Biochemist: The target is the flagellar protein FliJ from Laceyella: MFTHRFEQEILLIQRDIQDCERQIAFHQDEMQRAHRHGETEIERFHRQEQLRWERKLRECTRDLIQAEQRLELAKQEEAAFLARNSDARQAGRSRNTWS

The starting binder is a nanobody, numbered sequentially along its chain: EVQLQASGGGLVQAGGSLRLSCAASGSISNGYEMAWYRQSPGKERELVAKSIGLVTIYADSVKGRFTISNDAAKNTVDLQMNSLKPEDTAVYYCNARILGGVGSSSSALDVWGQGTQVTVSS

Folding the sequences together gives this model.
């Protein structure tokens, strides 16, 4: 209800984080392989790519924290709304049940 | 899934030129190492050229004569072969080292295409 969009946003960010982690592992392994083969320029290419994906991972992690905070606020707003509506229905129900 | 197909082989006289093309069925990333190998009968497959990003490496026997290049618009990796010699006669294969699948035991995979025959006559 109030929370559905925020929950979907979190799932998308989590997918992006997993993609970043896969890219980091790939470039770490390829960098080590290039090192063993003495391919210094290829090793440097993979090091630069690993750093780029690590920066992206930090950005996604910050986005996840912010999305979780938005979801928590939406949960609090929904709970307050439901409590007000429950109190109104109970108050009205009590007046009507004595009839 | 990435599949590779080499094409452009044929018969050419010594001193001639050919351009090989390696077409991919999936997206090729700048992060993937692309290569051309060749194999003559009775010999092991040997590296001809490889590239990743702007980095290129060539076998000593082809330096100055062969050029590897990427064509992002065509999703291909090409090998321009000039000043061909009979010794260049071989089946040429393209290869990519790509990101391994989710859940794979390895972070990278080698993908190989079917080869294309190059024959250089004297």
């Amino acid at each position: 209800m109030f929370t559905h969009r925020f929950e979907q946003e979190i799932l998308l960010i989590q997918r992006d984080i997993q993609d970043c982690e896969r890219q980091i592992a790939f470039h770490q392994d390829e960098m080590q392989r290039a090192h063993r083969h003495g391919e210094t320029e290829i090793e440097r290419f993979h090091r630069q790519e690993q750093l780029r994906w690590e920066r992206k991972l930090r950005e996604c992690t910050r986005d996840l924290i912010q999305a979780e905070q938005r979801l928590e606020l939406a949960k609090q707003e929904e709970a307050a709304f439901l409590a007000r509506n429950s109190d109104a229905r109970q108050a009205g129900r009590s007046r009507n049940t004595w009839s | 899934e990435v599949q590779l197909q080499a094409s452009g082989g044929g018969l050419v006289q010594a001193g001639g030129s050919l351009r090989l093309s390696c077409a991919a069925s999936g997206s090729i990333s700048n992060g993937y190492e692309m290569a051309w190998y060749r194999q003559s009968p009775g010999k092991e497959r040997e590296l001809v050229a490889k590239s990743i990003g702007l980095v290129t490496i060539y076998a000593d026997s082809v330096k100055g004569r062969f050029t590897i290049s990427n064509d992002a618009a065509k999703n291909t990796v090409d090998l321009q072969m000039n000043s061909l010699k009979p010794e260049d006669t071989a089946v040429y294969y393209c290869n990519a080292r790509i990101l391994g699948g989710v859940g794979s035991s390895s972070s990278a995979l080698d993908v190989w295409g079917q080869g294309t025959q190059v024959t250089v006559s004297s």

What does the site look like?

Structural biologist: It is mostly helical. The target's Phe26, Ile42 and Phe45 offer hydrophobic surface among charged residues, including Arg22, Asp29, Glu30, Arg33, Glu39 and Glu41. The binder's CDR1 and CDR3 gather around Phe26, while CDR2 covers Ile42 and Phe45. All structures and outcomes here come from computation, not experiment.

Biochemist: What does Ile98Phe do in CDR3?

Structural biologist: It is predicted to be severely damaging. Ile98 only grazes target Phe26, and the variant has no reliable placement. An aromatic ring may fit poorly here, or disturb the loop's shape.

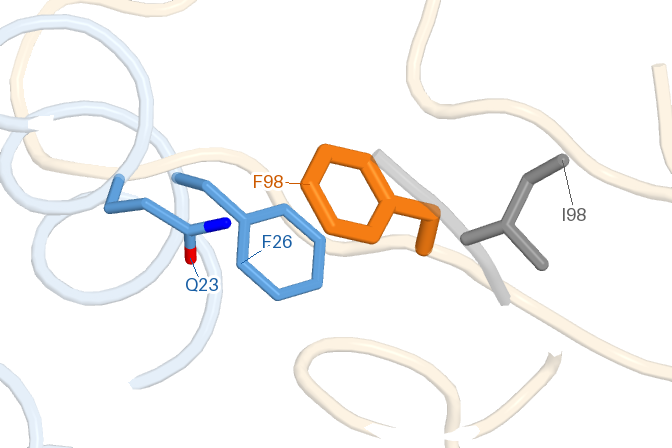
Ile98Phe is overlaid on the earlier pose near target Gln23 and Phe26, with the old side chain gray, the new orange and target residues blue. In every panel, a dashed line is a polar contact in that particular model; the description keeps to bonds found in a majority of the models.

Biochemist: And Gly31Gln + Leu99Tyr?

Structural biologist: The pair ranks far lower, with no convincing pose. Gly31 in CDR1 skims target Phe26, His27, Phe45 and His46, while Leu99 in CDR3 rests against Arg22 and Phe26. Both edits add bulk, and either could cause crowding.

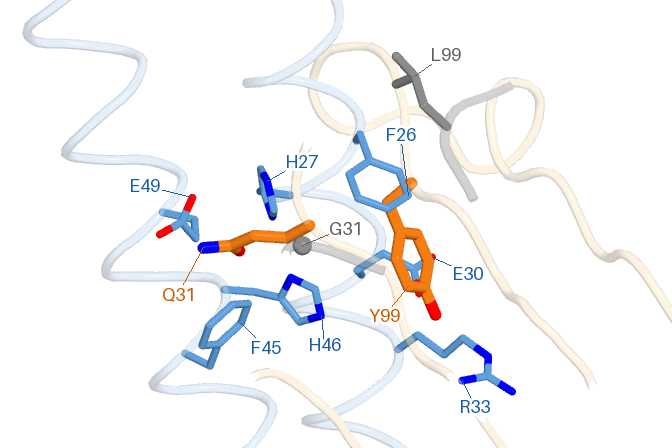
Gly31Gln + Leu99Tyr is overlaid on the earlier pose near target Phe26, His27, Phe45 and His46.

Biochemist: What about Val55Phe + Ser107Val?

Structural biologist: That is a large predicted loss, and the binder's position becomes uncertain. Val55 in CDR2 lies against target Glu41. Ser107 in CDR3 touches target Phe26 and hydrogen-bonds to Asp29, which a valine side chain cannot do. The lost hydroxyl and the added ring are both suspects.

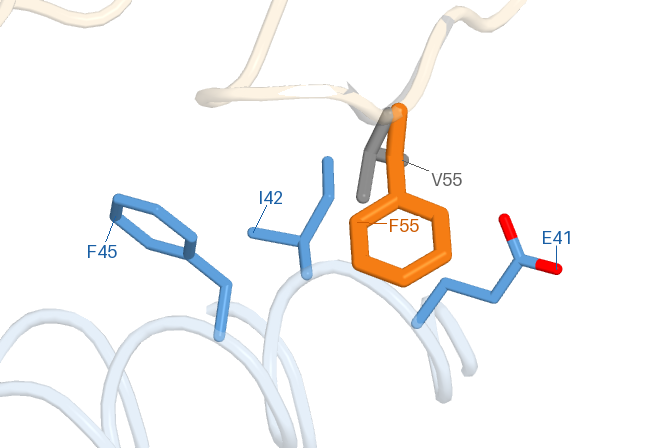
Val55Phe is overlaid on the earlier pose beside target Glu41, Ile42 and Phe45.

Biochemist: How does Val55His + Val102Met fare?

Structural biologist: It is much less likely to bind, by the model, and finds no dependable pose. The original valines meet target Glu41 and, from CDR3, Arg22. A ring at binder position 55 again accompanies a loss, but the methionine could also be responsible.

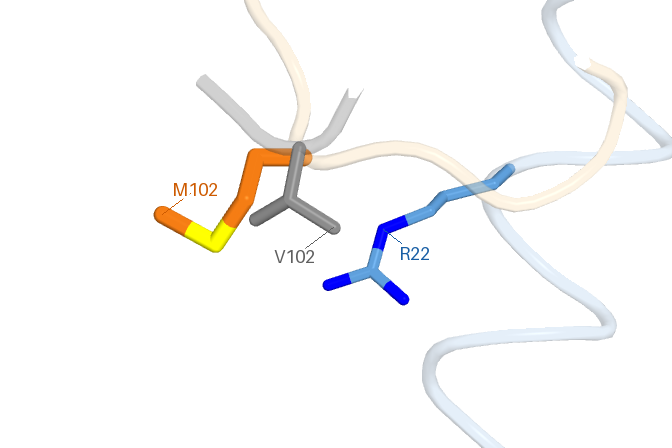
Val102Met is shown with target Arg22.

Biochemist: And Glu33Ser + Ile52Leu + Ile98Pro?

Structural biologist: The modelled interface deteriorates sharply, leaving no trustworthy placement. Serine gives up the salt bridge from CDR1's Glu33 to target Arg33, though it also removes a charge near acidic Glu30 and Glu39. Leucine reshapes CDR2's contact with target Ile42, Phe45 and His46, and proline constrains CDR3. The effects cannot be separated.

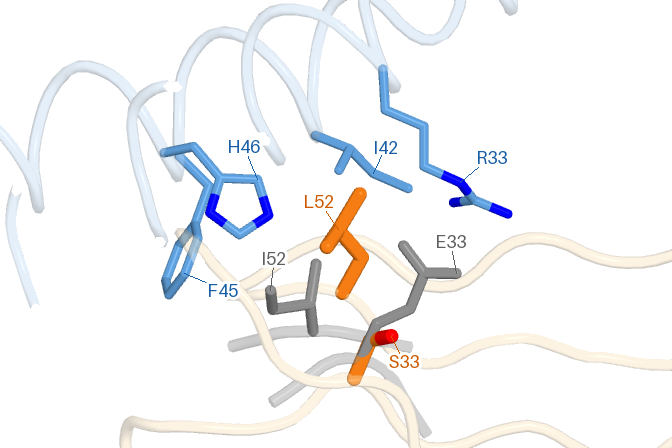
Glu33Ser and Ile52Leu are overlaid on the earlier pose by target Arg33, Ile42, Phe45 and His46.

Biochemist: What happens with Ala108Arg?

Structural biologist: It ranks far lower, without a credible pose. Ala108 in CDR3 sits against target Phe26. Arginine might seem suited to nearby Glu30, but a long, charged side chain probably fits this hydrophobic contact badly.

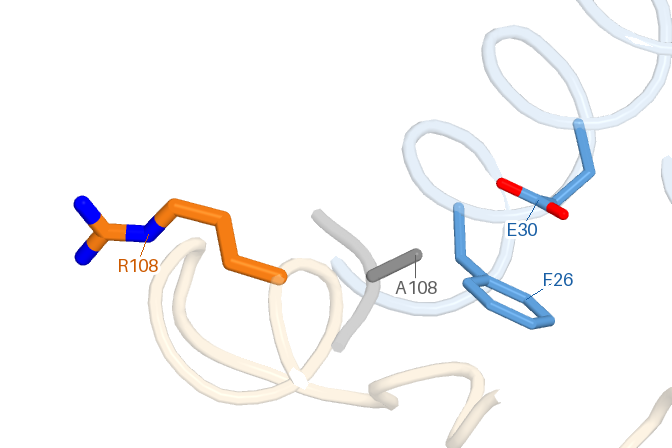
Ala108Arg is overlaid on the earlier pose near target Phe26 and Glu30.

Biochemist: And Tyr32Gly in CDR1?

Structural biologist: It is predicted to be tolerated, ranking about level, so the working design stays. Tyr32 leans on target Phe26, whereas glycine makes no consistent contact. The ring seems dispensable, perhaps because CDR3 also covers Phe26.

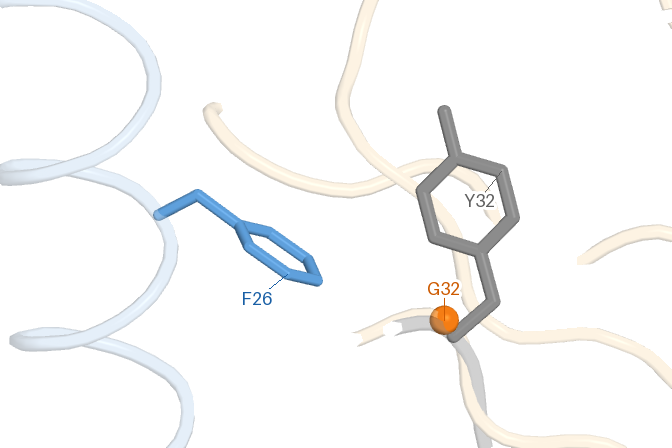
Tyr32Gly is shown with target Phe26.

Biochemist: What does Val102Ile do?

Structural biologist: The ranking hardly moves, and the edit is not kept. Isoleucine meets target Arg22 as valine does, while binder Ser107 loses some packing against target Asp29. The extra carbon brings no evident benefit.

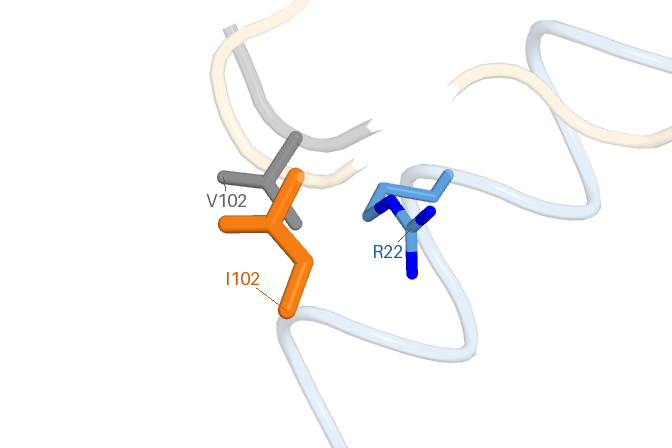
Val102Ile is shown with target Arg22.

Biochemist: And Gly53Trp in CDR2?

Structural biologist: The predicted loss is large, with no settled pose. Gly53 just brushes target Phe45. There may be no room for tryptophan, or the loop may need glycine's backbone freedom.

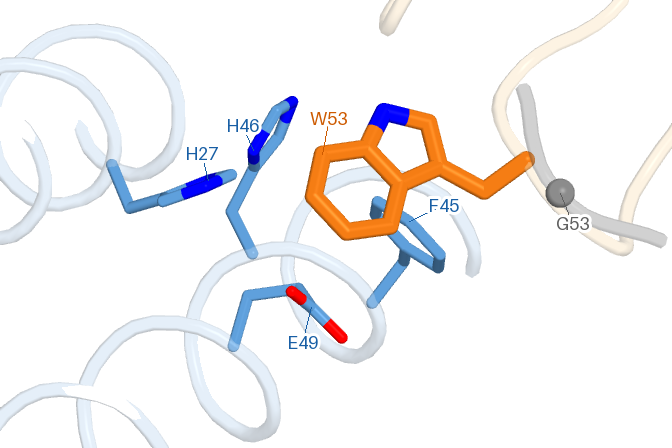
Gly53Trp is overlaid on the earlier pose near target His27, Phe45, His46 and Glu49.

Biochemist: What about Ile52Phe + Arg97Trp?

Structural biologist: This is predicted to be very damaging, and the binder cannot be placed reliably. Arg97 in CDR3 lies along target Arg33, despite their shared charge, and forms a salt bridge with Glu30 that tryptophan cannot replace. Phenylalanine may also crowd Ile52's spot against target Ile42, Phe45 and His46.

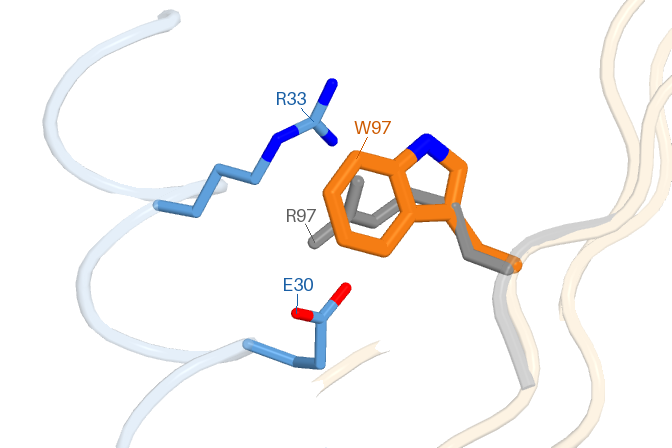
Arg97Trp is overlaid on the earlier pose by target Glu30 and Arg33.

Biochemist: And Val55Ile + Val102Pro?

Structural biologist: The modelled interface improves, and this becomes the working design. Ile55 keeps the contact with target Glu41 and extends to Ile42 and Phe45. Pro102 still meets target Arg22, and binder Ser107 gains target Ala25. Better hydrophobic coverage and a stiffer CDR3 are both plausible reasons, but neither edit is tested alone.

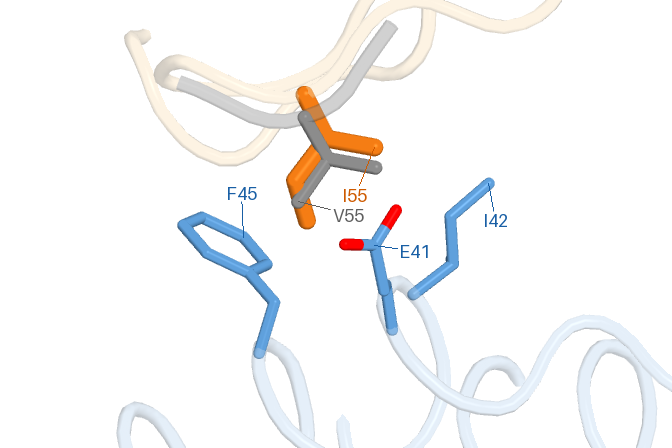
Val55Ile is shown with target Glu41, Ile42 and Phe45.

Biochemist: How does Glu33Tyr + Leu99Pro + Ser107Ala compare?

Structural biologist: It ranks lower than the working design. Tyr33 replaces the salt bridge to target Arg33 with a hydrogen bond. Ala107 touches target Ala25 and Asp29 but loses Phe26 and the hydrogen bond to Asp29. Pro99 keeps target Phe26, releasing Arg22 and Gln23. Elsewhere, binder Arg97 gains a salt bridge to target Asp29, while CDR2 loses packing against His46 and Glu39.

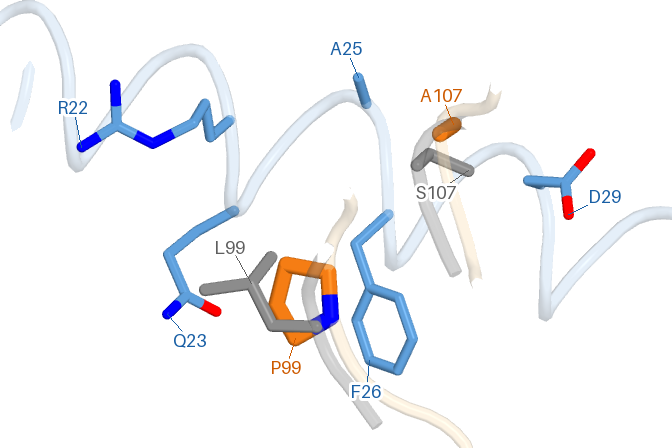
Leu99Pro and Ser107Ala are shown with target Arg22, Gln23, Ala25, Phe26 and Asp29.

Biochemist: And Leu99Pro alone?

Structural biologist: It is predicted to be advantageous and joins the working design. Proline again retains only target Phe26, and binder Glu33 comes near like-charged target Glu30, so contacts do not explain the gain. Proline may hold CDR3 in a suitable shape. The previous loss therefore points to Glu33Tyr, Ser107Ala or both.

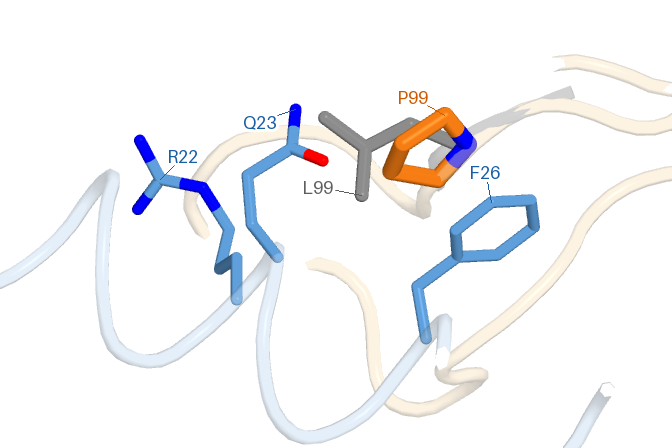
Leu99Pro is shown with target Arg22, Gln23 and Phe26.

Biochemist: What does Ile52Val do?

Structural biologist: It ranks about the same and is set aside. The shorter valine keeps target Ile42 and Phe45 but loses His46, suggesting that this contact contributes little.

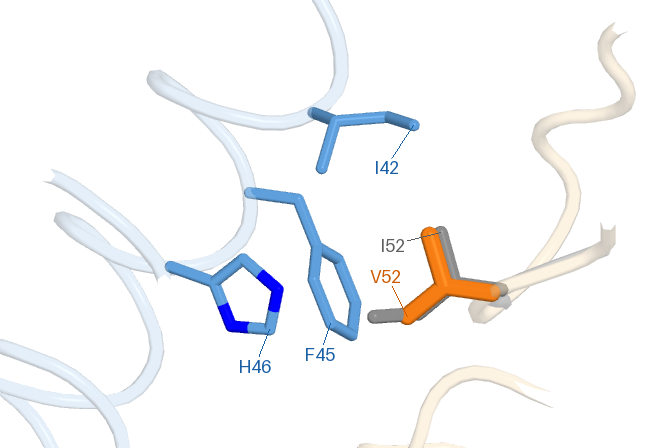
Ile52Val is shown with target Ile42, Phe45 and His46.

Biochemist: And Gly31Arg + Gly53Leu + Gly100Phe?

Structural biologist: The variant is far less likely to bind, by the model, and has no well-defined pose. Each glycine lightly contacts the target: Gly31 around Phe26 and His46, Gly53 at Phe45, and CDR3's Gly100 at Arg22. Large side chains could clash or bend the loops, though no single edit can be blamed.

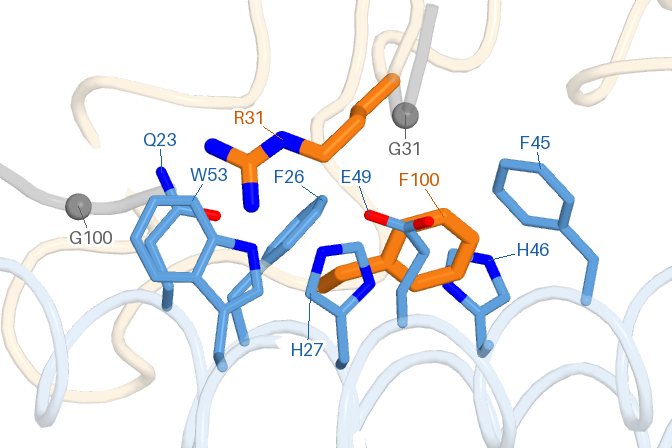
Gly31Arg and Gly100Phe are overlaid on the earlier pose near target Gln23, Phe26, His27, Phe45 and His46.

Biochemist: What about Gly53Pro + Arg97Met + Ile98Leu?

Structural biologist: It is a large predicted loss, and the binder adopts a different pose. Met97 meets target Phe6 instead of Glu30 and Arg33, Pro53 grazes target Asp63 and Gln66 instead of Phe45, and Leu98 has no lasting contact. Losing Arg97's salt bridge may contribute, as may either other edit.

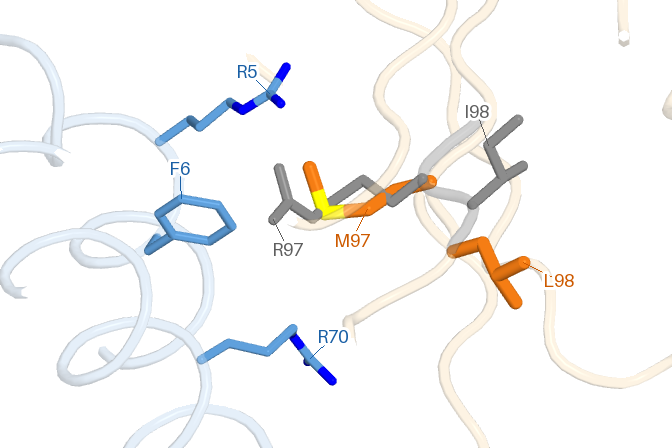
Arg97Met and Ile98Leu are shown near target Arg5, Phe6 and Arg70, with the old binder overlaid on the new pose.

Biochemist: And Ile52Val + Ile98Val + Ala108Val?

Structural biologist: This ranks higher and becomes the working design. Val52 now rests only on target Phe45, and Val98 skims Phe26 as isoleucine does. Val108 keeps target Phe26 and adds Glu30, perhaps filling space that alanine leaves empty. Ile52Val alone is neutral, so the gain probably involves the CDR3 edits, individually or in combination.

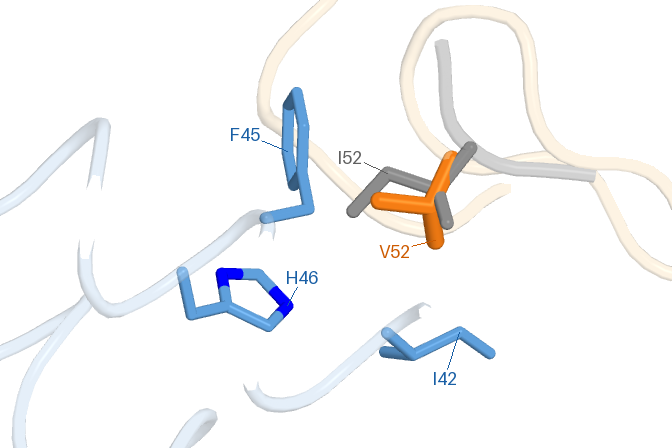
Ile52Val is shown with target Ile42, Phe45 and His46.

Biochemist: Which design is best overall?

Structural biologist: That one, carrying Ile52Val + Val55Ile + Ile98Val + Leu99Pro + Val102Pro + Ala108Val. It ranks far higher than the start, with a confidently predicted interface.

Its sequence is: EVQLQASGGGLVQAGGSLRLSCAASGSISNGYEMAWYRQSPGKERELVAKSVGLITIYADSVKGRFTISNDAAKNTVDLQMNSLKPEDTAVYYCNARVPGGPGSSSSVLDVWGQGTQVTVSS

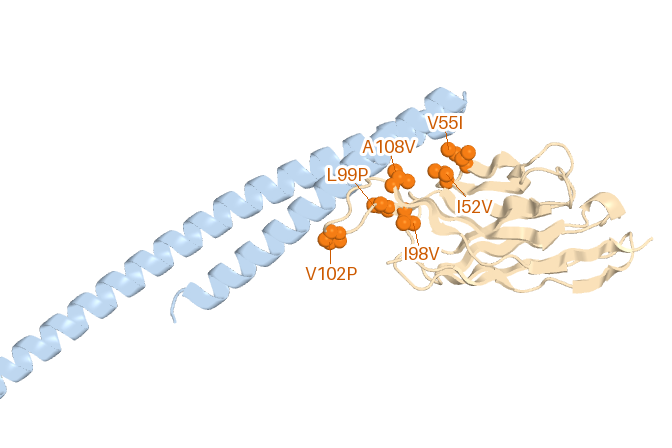
The final complex shows the target in pale blue, the binder in pale orange and the changed side chains as orange spheres.

Biochemist: So what does this target want from a binder?

Structural biologist: The predictions favor compact hydrophobic side chains. Binder Pro99 and Val108 cover target Phe26, with Val98 alongside, and Pro102 meets target Arg22. Binder Val52, Ile55 and Ile57 cover the target's Ile42 and Phe45 patch. Of these edits, only Leu99Pro shows a gain by itself.

They also favor keeping the polar pairings: binder Glu33 with target Arg33, binder Arg97 with target Glu30, and binder Ser107 with target Asp29, although these are only replaced alongside other edits. The salt bridge from binder Lys50 to target Glu39 remains in the best design but is untested, while binder Tyr32 appears optional.

The main thing to avoid is bulk in close quarters. Tryptophan at binder position 53, phenylalanine at 98 and arginine at 108 each cause a large predicted loss alone. Combinations that replace Gly31 or Gly100, or put a ring at 52 or 55, also rank far lower.